# Reading a nanobody's interface with ribosomal protein eL38

The starting design is a 124-residue nanobody set against eL38, a protein of the large ribosomal subunit.

Target: MQGGMGTRPPRIEEIKDFLLTARRKDAKSVKIKKNKDNVKFKVRCSRYLYTLVITDKEKAEKLKQSLPPGIGGCGSPGSGGGGGR

Starting nanobody: QVQLVESGGGLVQAGGSLRLSCAASGRTSSTKEMGWFRQAPGKEREFVAAIYLLLGVKYYADSVKGRFTISRDNAKNTVYLQMNSLKPEDTAVYYCAADDDNRGGYDPSNYNYWGQGTQVTVSS

Computed backbone of the complex, before any changes:
């Protein structure tokens, strides 16, 4: 890793900031992992992988439906789906 | 097709308040995000505020945060911008915008539909 990748990846605390990050022109993909107690959304951009953790399953589903077009992702373990679903 | 009509603009003294309305009509069920932009003479159109309709999540430009509030009346397909503590620098034509493909955000080129605008003038 080059170009200032020696710092911790930025954490995203709010859904609005995640959506704005996922809409960046350098956003490449979103990964969604459903865990027992939460759902994690990760957006890969050119420099960082940004993570949002959501405990409300209904809000997580709505966030999945609010992602920009053409941004793919992998499903979480045990859920079988994500991203383009 | 979505049509957007703004209203509520006018002349107000600094420190005053105005409430803008944006009524949406047509195929509004496909709308994902609605927002407000403004353009002062000789300047670029700039982001003011927006709401993600499915999640109800709101966000604001730093220059208006704490003074302006975006809200929505789902029953009327209407979005509002409550503008408090107005300053002369807020003088602009205010445009309602809508996005039907989740590309909205701060960039006006990402919004598919626009109103004709409503003038807000804040006198000192």
């Amino acid at each position: 890793m080059q170009g200032g990748m020696g710092t911790r990846p930025p954490r995203i605390e709010e859904i609005k900031d995640f959506l704005l990050t996922a809409r960046r022109k350098d956003a490449k993909s979103v990964k969604i992992k459903k865990n027992k107690d939460n759902v994690k959304f990760k957006v890969r951009c050119s420099r960082y992988l940004y993570t949002l953790v959501i405990t409300d399953k209904e809000k997580a589903e709505k966030l999945k439906q609010s992602l920009p077009p053409g941004i793919g992702g992998c499903g979480s373990p045990g859920s079988g789906g994500g991203g383009g679903r | 097709q979505v049509q957007l009509v703004e209203s509520g603009g006018g002349l107000v003294q600094a420190g005053g308040s105005l409430r803008l309305s944006c009524a949406a009509s047509g195929r509004t069920s496909s709308t994902k995000e609605m927002g407000w932009f403004r353009q002062a003479p000789g300047k670029e159109r700039e982001f003011v505020a927006a709401i993600y309709l499915l999640l109800g999540v709101k966000y604001y430009a730093d220059s208006v945060k704490g003074r302006f509030t975006i809200s929505r009346d789902n029953a009327k397909n209407t979005v509002y911008l409550q503008m408090n503590s107005l300053k002369p620098e807020d003088t602009a034509v205010y445009y309602c915008a809508a996005d039907d493909d989740n590309r909205g955000g701060y960039d006006p080129s990402n919004y598919n539909y626009w109103g004709q605008g409503t003038q807000v003038t804040v006198s000192s």

Numbering runs sequentially along each chain, without an antibody scheme. All structures and binding effects here are computed, and none has been tested experimentally.

The nanobody's CDR2 lies against two target helices: Y52 touches L19 and hydrogen-bonds to R23, L54 and L55 cover K62, L63 and Q65, V57 meets I15 and K16, and Y59 rests on L20. From CDR1, E33 forms a salt bridge with the target's R23. In CDR3, N102 hydrogen-bonds to target residues R23, Q65 and L67, while R103 leans on P69 and Y106 on L20.

Each variant makes replacements in the template, the best nanobody so far.

## Y52→F/L54→Y

Problem: Would Y52→F/L54→Y be a step backward?

Solution: No, it is a predicted step forward, and becomes the template. F52 keeps its contacts with the target's L19 and R23 but gives up the hydrogen bond. Y54 covers target K62 and Q65 as leucine did. The contacts don't explain the gain, and neither replacement can claim it alone.

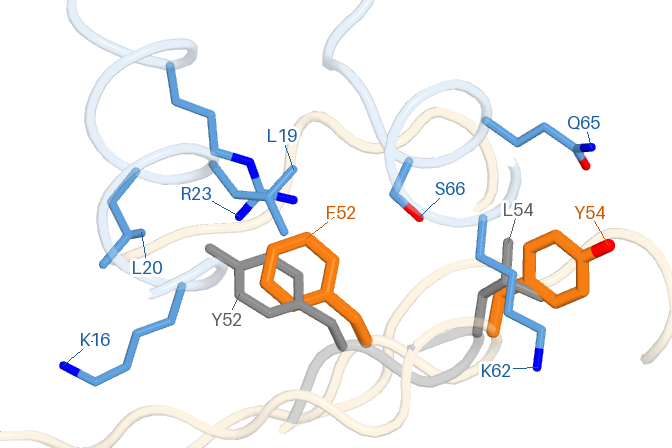
Y52→F/L54→Y near target L19, R23, K62 and Q65, with old side chains gray, new ones orange and target residues blue. Here and below, any dashes link polar atoms that lie close in one sampled model; the text goes by what most predictions agree on, which may be fewer bonds.

## Y59→K

Problem: Does Y59→K weaken or strengthen binding?

Solution: It weakens predicted binding sharply, leaving no reliable pose. In the template, Y59 rests on the target's L20 and hydrogen-bonds to R23. Lysine removes the ring and brings positive charge near target K16 and R23, probably a poor trade.

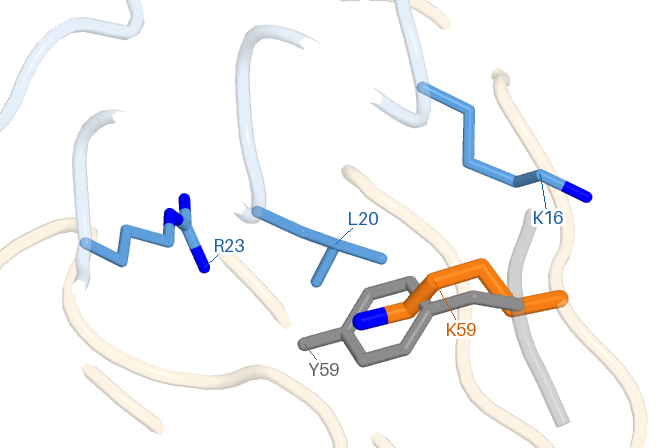
Y59→K beside target K16, L20 and R23.

## D101→E

Problem: How would a nanobody carrying D101→E fare?

Solution: It is predicted to be on par with the template, which stays. Both acids only graze the target's P69, so the extra length seems to matter little.

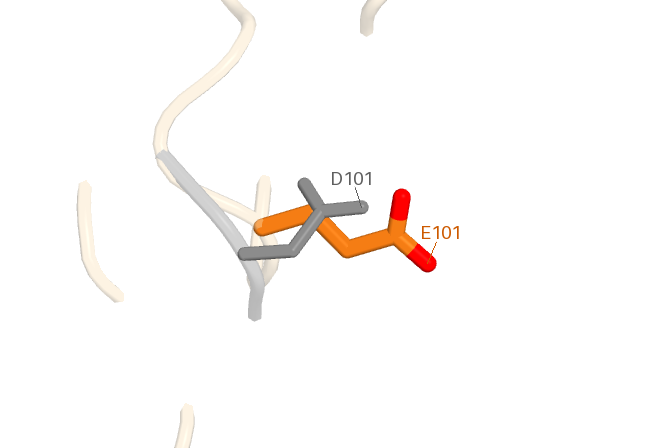
D101→E, with no target residue close enough to draw.

## E33→W/Y106→F

Problem: A colleague thinks E33→W/Y106→F binds more poorly than the template. Is that true?

Solution: Yes, far more poorly by prediction, with no dependable placement. Tryptophan cannot reproduce E33's salt bridge to target R23, while phenylalanine keeps the kind of ring that lay on target L20. That makes position 33 the likelier cause, though it is not isolated.

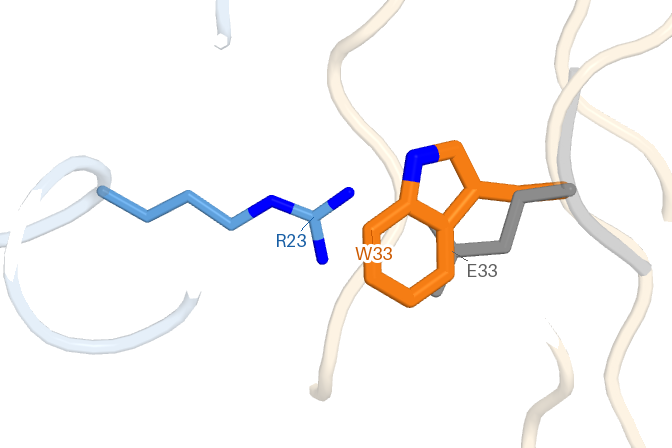
E33→W near target R23, overlaid on the template's pose.

## K58→L/D101→W

Problem: Would K58→L/D101→W set the design back?

Solution: Yes, modelled binding worsens greatly and the pose becomes uncertain. K58 only brushes the target's K16, and D101 its P69, so lost contacts explain little. Swapping two charged residues for hydrophobic ones may unsettle the loops.

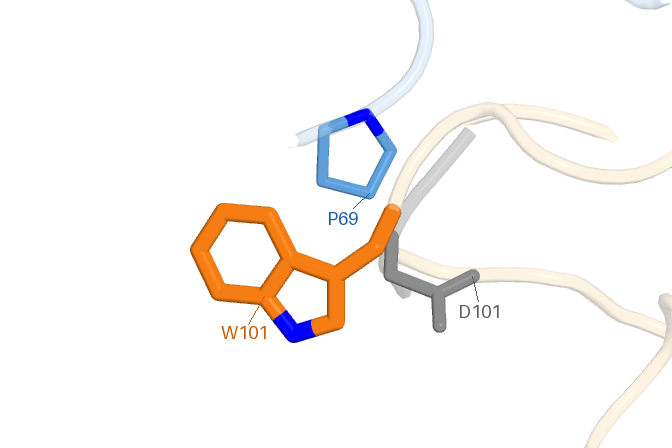
D101→W beside target P69.

## N102→G/G105→R

Problem: Is binding weaker or stronger with N102→G/G105→R?

Solution: Much weaker, in a prediction that settles on no clear pose. N102 bonds to the target backbone at Q65 and L67, and glycine has no side chain to do so. Arginine at 105 also adds bulk and like charge near target R23. Either could be responsible.

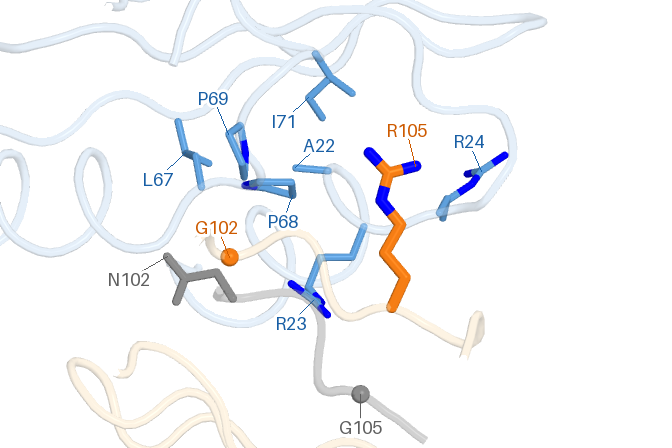
N102→G/G105→R among target R23, R24, L67 and P69.

## E33→Y/Y106→R

Problem: Were the nanobody to carry E33→Y/Y106→R, how would it compare?

Solution: It is expected to do far worse, with no trustworthy fit. Again the acid that paired with target R23 is gone, and a positive side chain replaces the ring on target L20. Both changes plausibly make this basic helix less welcoming.

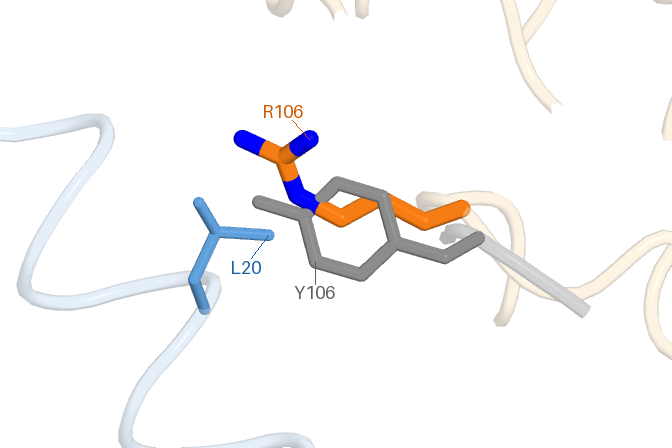
Y106→R near target L20, overlaid on the template's pose.

## G104→S/G105→F

Problem: Is my colleague right that G104→S/G105→F binds less well?

Solution: Yes, the predicted loss is large and the placement unresolved. Both glycines make only glancing contact with target R23. Their value may lie in letting CDR3 turn tightly, which side chains could obstruct.

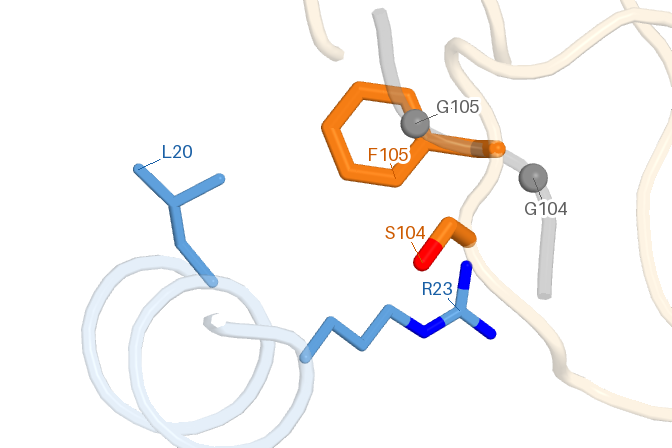
G104→S/G105→F near target L20 and R23.

## F52→Y/N102→D

Problem: Would F52→Y/N102→D be a step backward?

Solution: Yes, a long one in the model, which finds no convincing pose. Tyrosine at 52 already fitted against target L19 and R23 in the starting design, so suspicion falls on aspartate, which lacks the amide N102 offers to the target backbone.

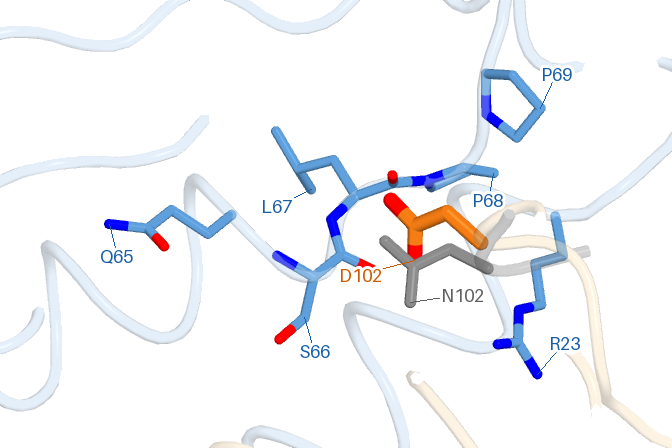
N102→D near target R23, Q65 and L67, overlaid on the template's pose.

## Y54→H/R103→D

Problem: Does Y54→H/R103→D loosen or tighten binding?

Solution: Predicted binding loosens drastically, and the pose is in doubt. Histidine offers target K62 and Q65 a smaller, more polar ring, and aspartate lacks the long chain that R103 lays on target P69. Their effects cannot be separated here.

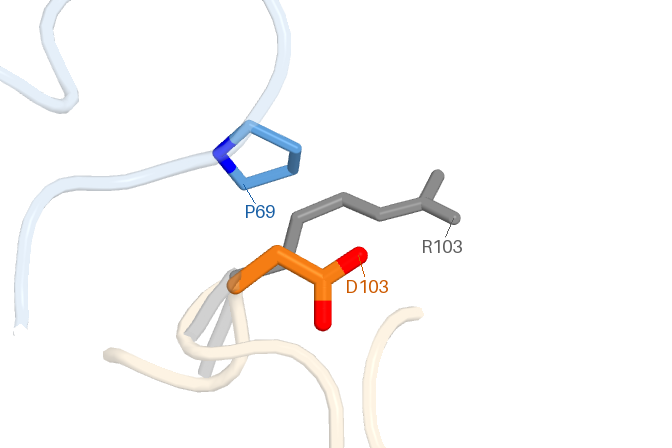
R103→D near target P69, overlaid on the template's pose.

## L53→V/Y54→L

Problem: How would L53→V/Y54→L fare against the template?

Solution: It is predicted to do better, and becomes the new template. Leucine returns to 54 and covers target K62 and Q65 as tyrosine did, so a ring is unnecessary there. Position 53 makes no lasting target contact before or after. Valine might help shape CDR2, but the contacts leave the gain unexplained.

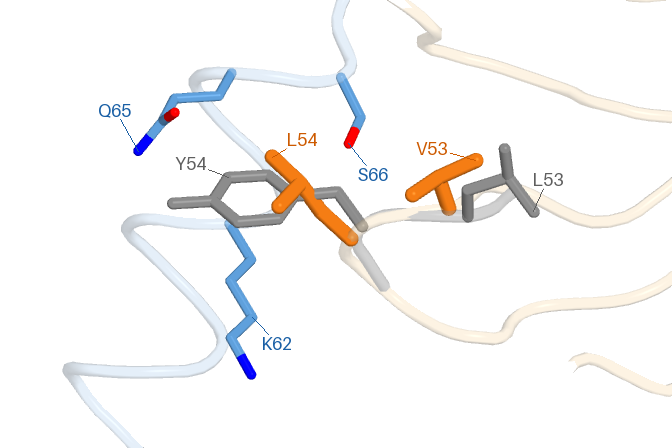
L53→V/Y54→L near target K62, Q65 and S66.

## L54→Q

Problem: Does L54→Q bind more poorly, as my colleague suspects?

Solution: Yes, predicted binding falls. Glutamine still touches the target's K62 but loses Q65. Leucine and tyrosine both reach the two, suggesting that this spot prefers a nonpolar surface against their aliphatic stems.

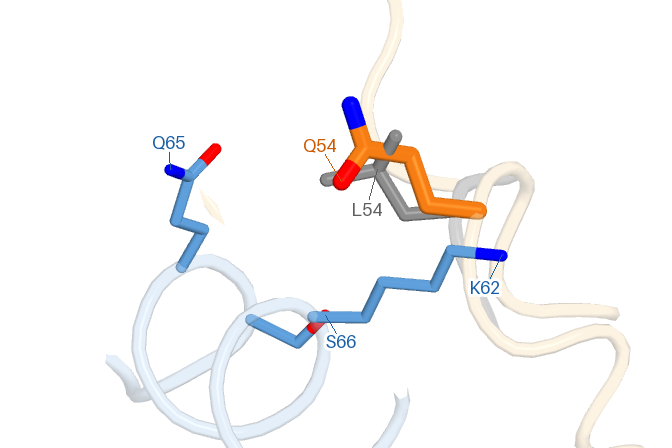
L54→Q beside target K62, Q65 and S66.

## N102→D

Problem: Would N102→D by itself be a setback?

Solution: Yes, a severe one by prediction, with no credible pose. N102 bonds to target R23 through its own backbone, bonds to the backbone of Q65 and L67, and nestles against S66 and L67. Aspartate has nearly the same shape but cannot donate side-chain hydrogen bonds, and would probably repel backbone carbonyls. This replacement could account for the earlier F52→Y/N102→D result.

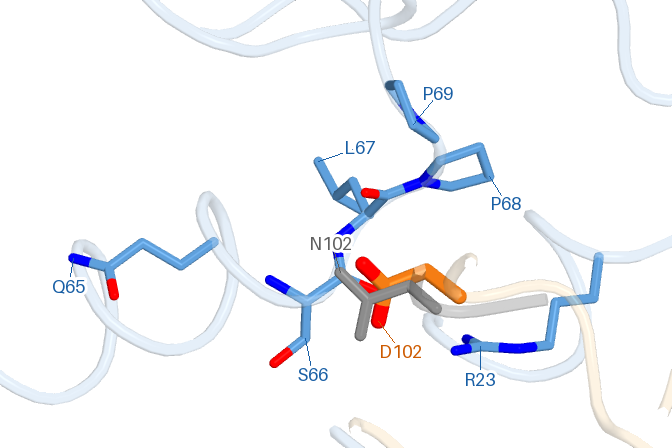
N102→D among target R23, Q65, S66 and L67.

## D101→N/Y106→W

Problem: Does D101→N/Y106→W weaken or strengthen binding?

Solution: It weakens it in the model. N101 skims target P69 as aspartate did. W106 presses on target L20, which Y106 hardly reaches in this template, but the nanobody's V57 loses target I15. The larger ring may shift the fit, though the lost charge at 101 could also matter.

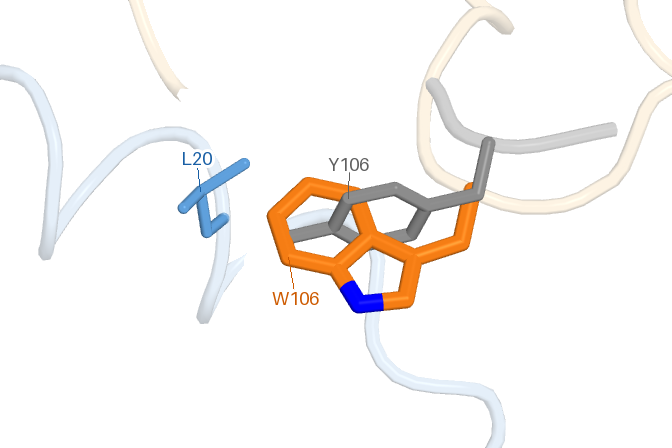
Y106→W beside target L20.

## D100→S

Problem: Were the nanobody to carry D100→S, how would it do?

Solution: Expected binding is about level, so the template stays. Neither residue holds a contact with the target, and this charge appears dispensable.

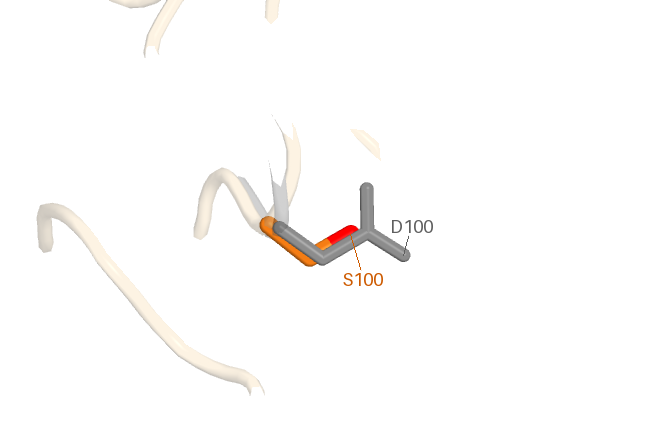
D100→S, with no target residue near enough to show.

## Y106→G

Problem: My colleague expects Y106→G to bind more poorly. Is that so?

Solution: No, it is predicted to bind more strongly, and takes over as the template. Glycine gives up a faint contact with target L20, and the interface rearranges. The nanobody's L55 and V57 move from target I15 to L19, while N102 gains a hydrogen bond to target R23 and Y59 loses one. Removing the ring may let the loops settle more closely.

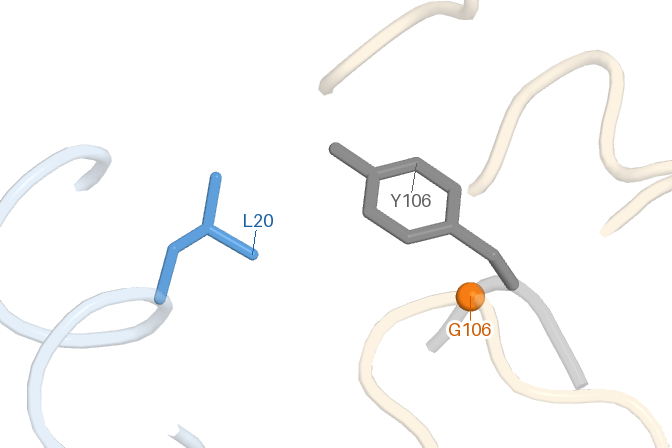
Y106→G near target L20.

## L54→D/R103→E

Problem: Would L54→D/R103→E be a step backward?

Solution: Yes, computed binding drops steeply and no firm pose emerges. Acids might seem suited to a basic target, but L54 lies against target K62 and Q65, and R103 against P69. Both contacts probably depend on hydrocarbon surface, though neither replacement is tried alone.

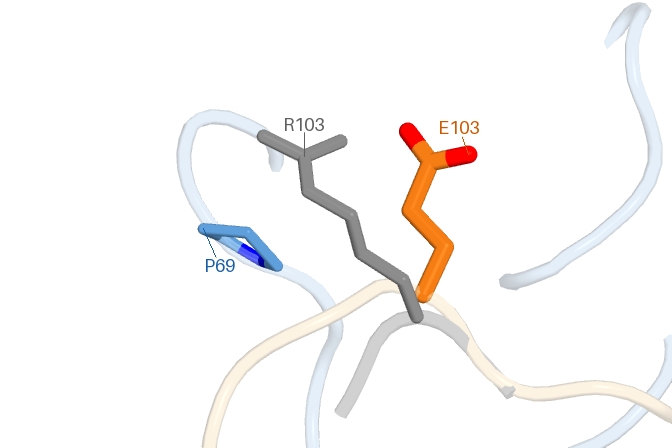
R103→E near target P69, overlaid on the template's pose.

## What eL38 wants from a binder

The best design carries Y52→F/L53→V/Y106→G. It is predicted to bind far better than the start, with a confidently modelled interface.

Final nanobody: QVQLVESGGGLVQAGGSLRLSCAASGRTSSTKEMGWFRQAPGKEREFVAAIFVLLGVKYYADSVKGRFTISRDNAKNTVYLQMNSLKPEDTAVYYCAADDDNRGGGDPSNYNYWGQGTQVTVSS

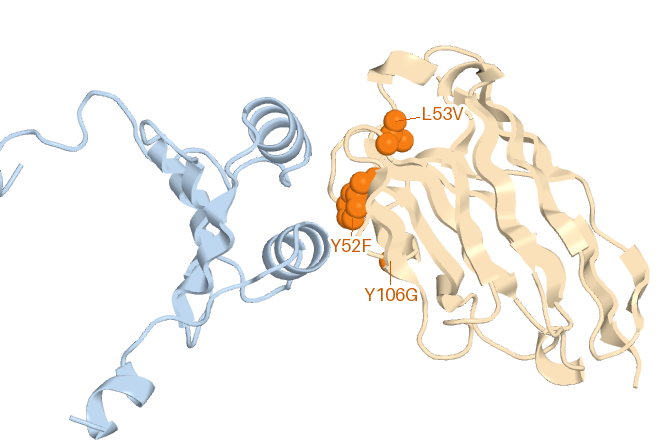
The final complex, with the target pale blue, the nanobody pale orange and side chains that differ from the start as orange spheres.

The predictions favor a largely nonpolar CDR2 face: F52 on target L19 and R23, L54 on K62 and Q65, L55 on L19, K62 and L63, V57 on K16 and L19, and Y59 on K16 and L20. Valine at 53 accompanies a gain without a steady contact of its own.

In CDR3, they favor a neutral asparagine at 102, bonding to target R23 and the backbone of Q65 and L67, with R103 on target P69. Glycine is preferred to tyrosine at 106, while serine at 100 and glutamate at 101 are tolerated.

The clearest things to avoid are lysine at 59, aspartate at 102 and glutamine at 54. Paired replacements also argue, less directly, against acids at 54 and 103, hydrophobic residues at 58 and 101, side chains at 104 and 105, and aromatics in place of E33, although its salt bridge is not among the final design's main contacts. For all the target's positive charge, the models appear to reward close nonpolar contact and well-matched hydrogen bonds over added acids.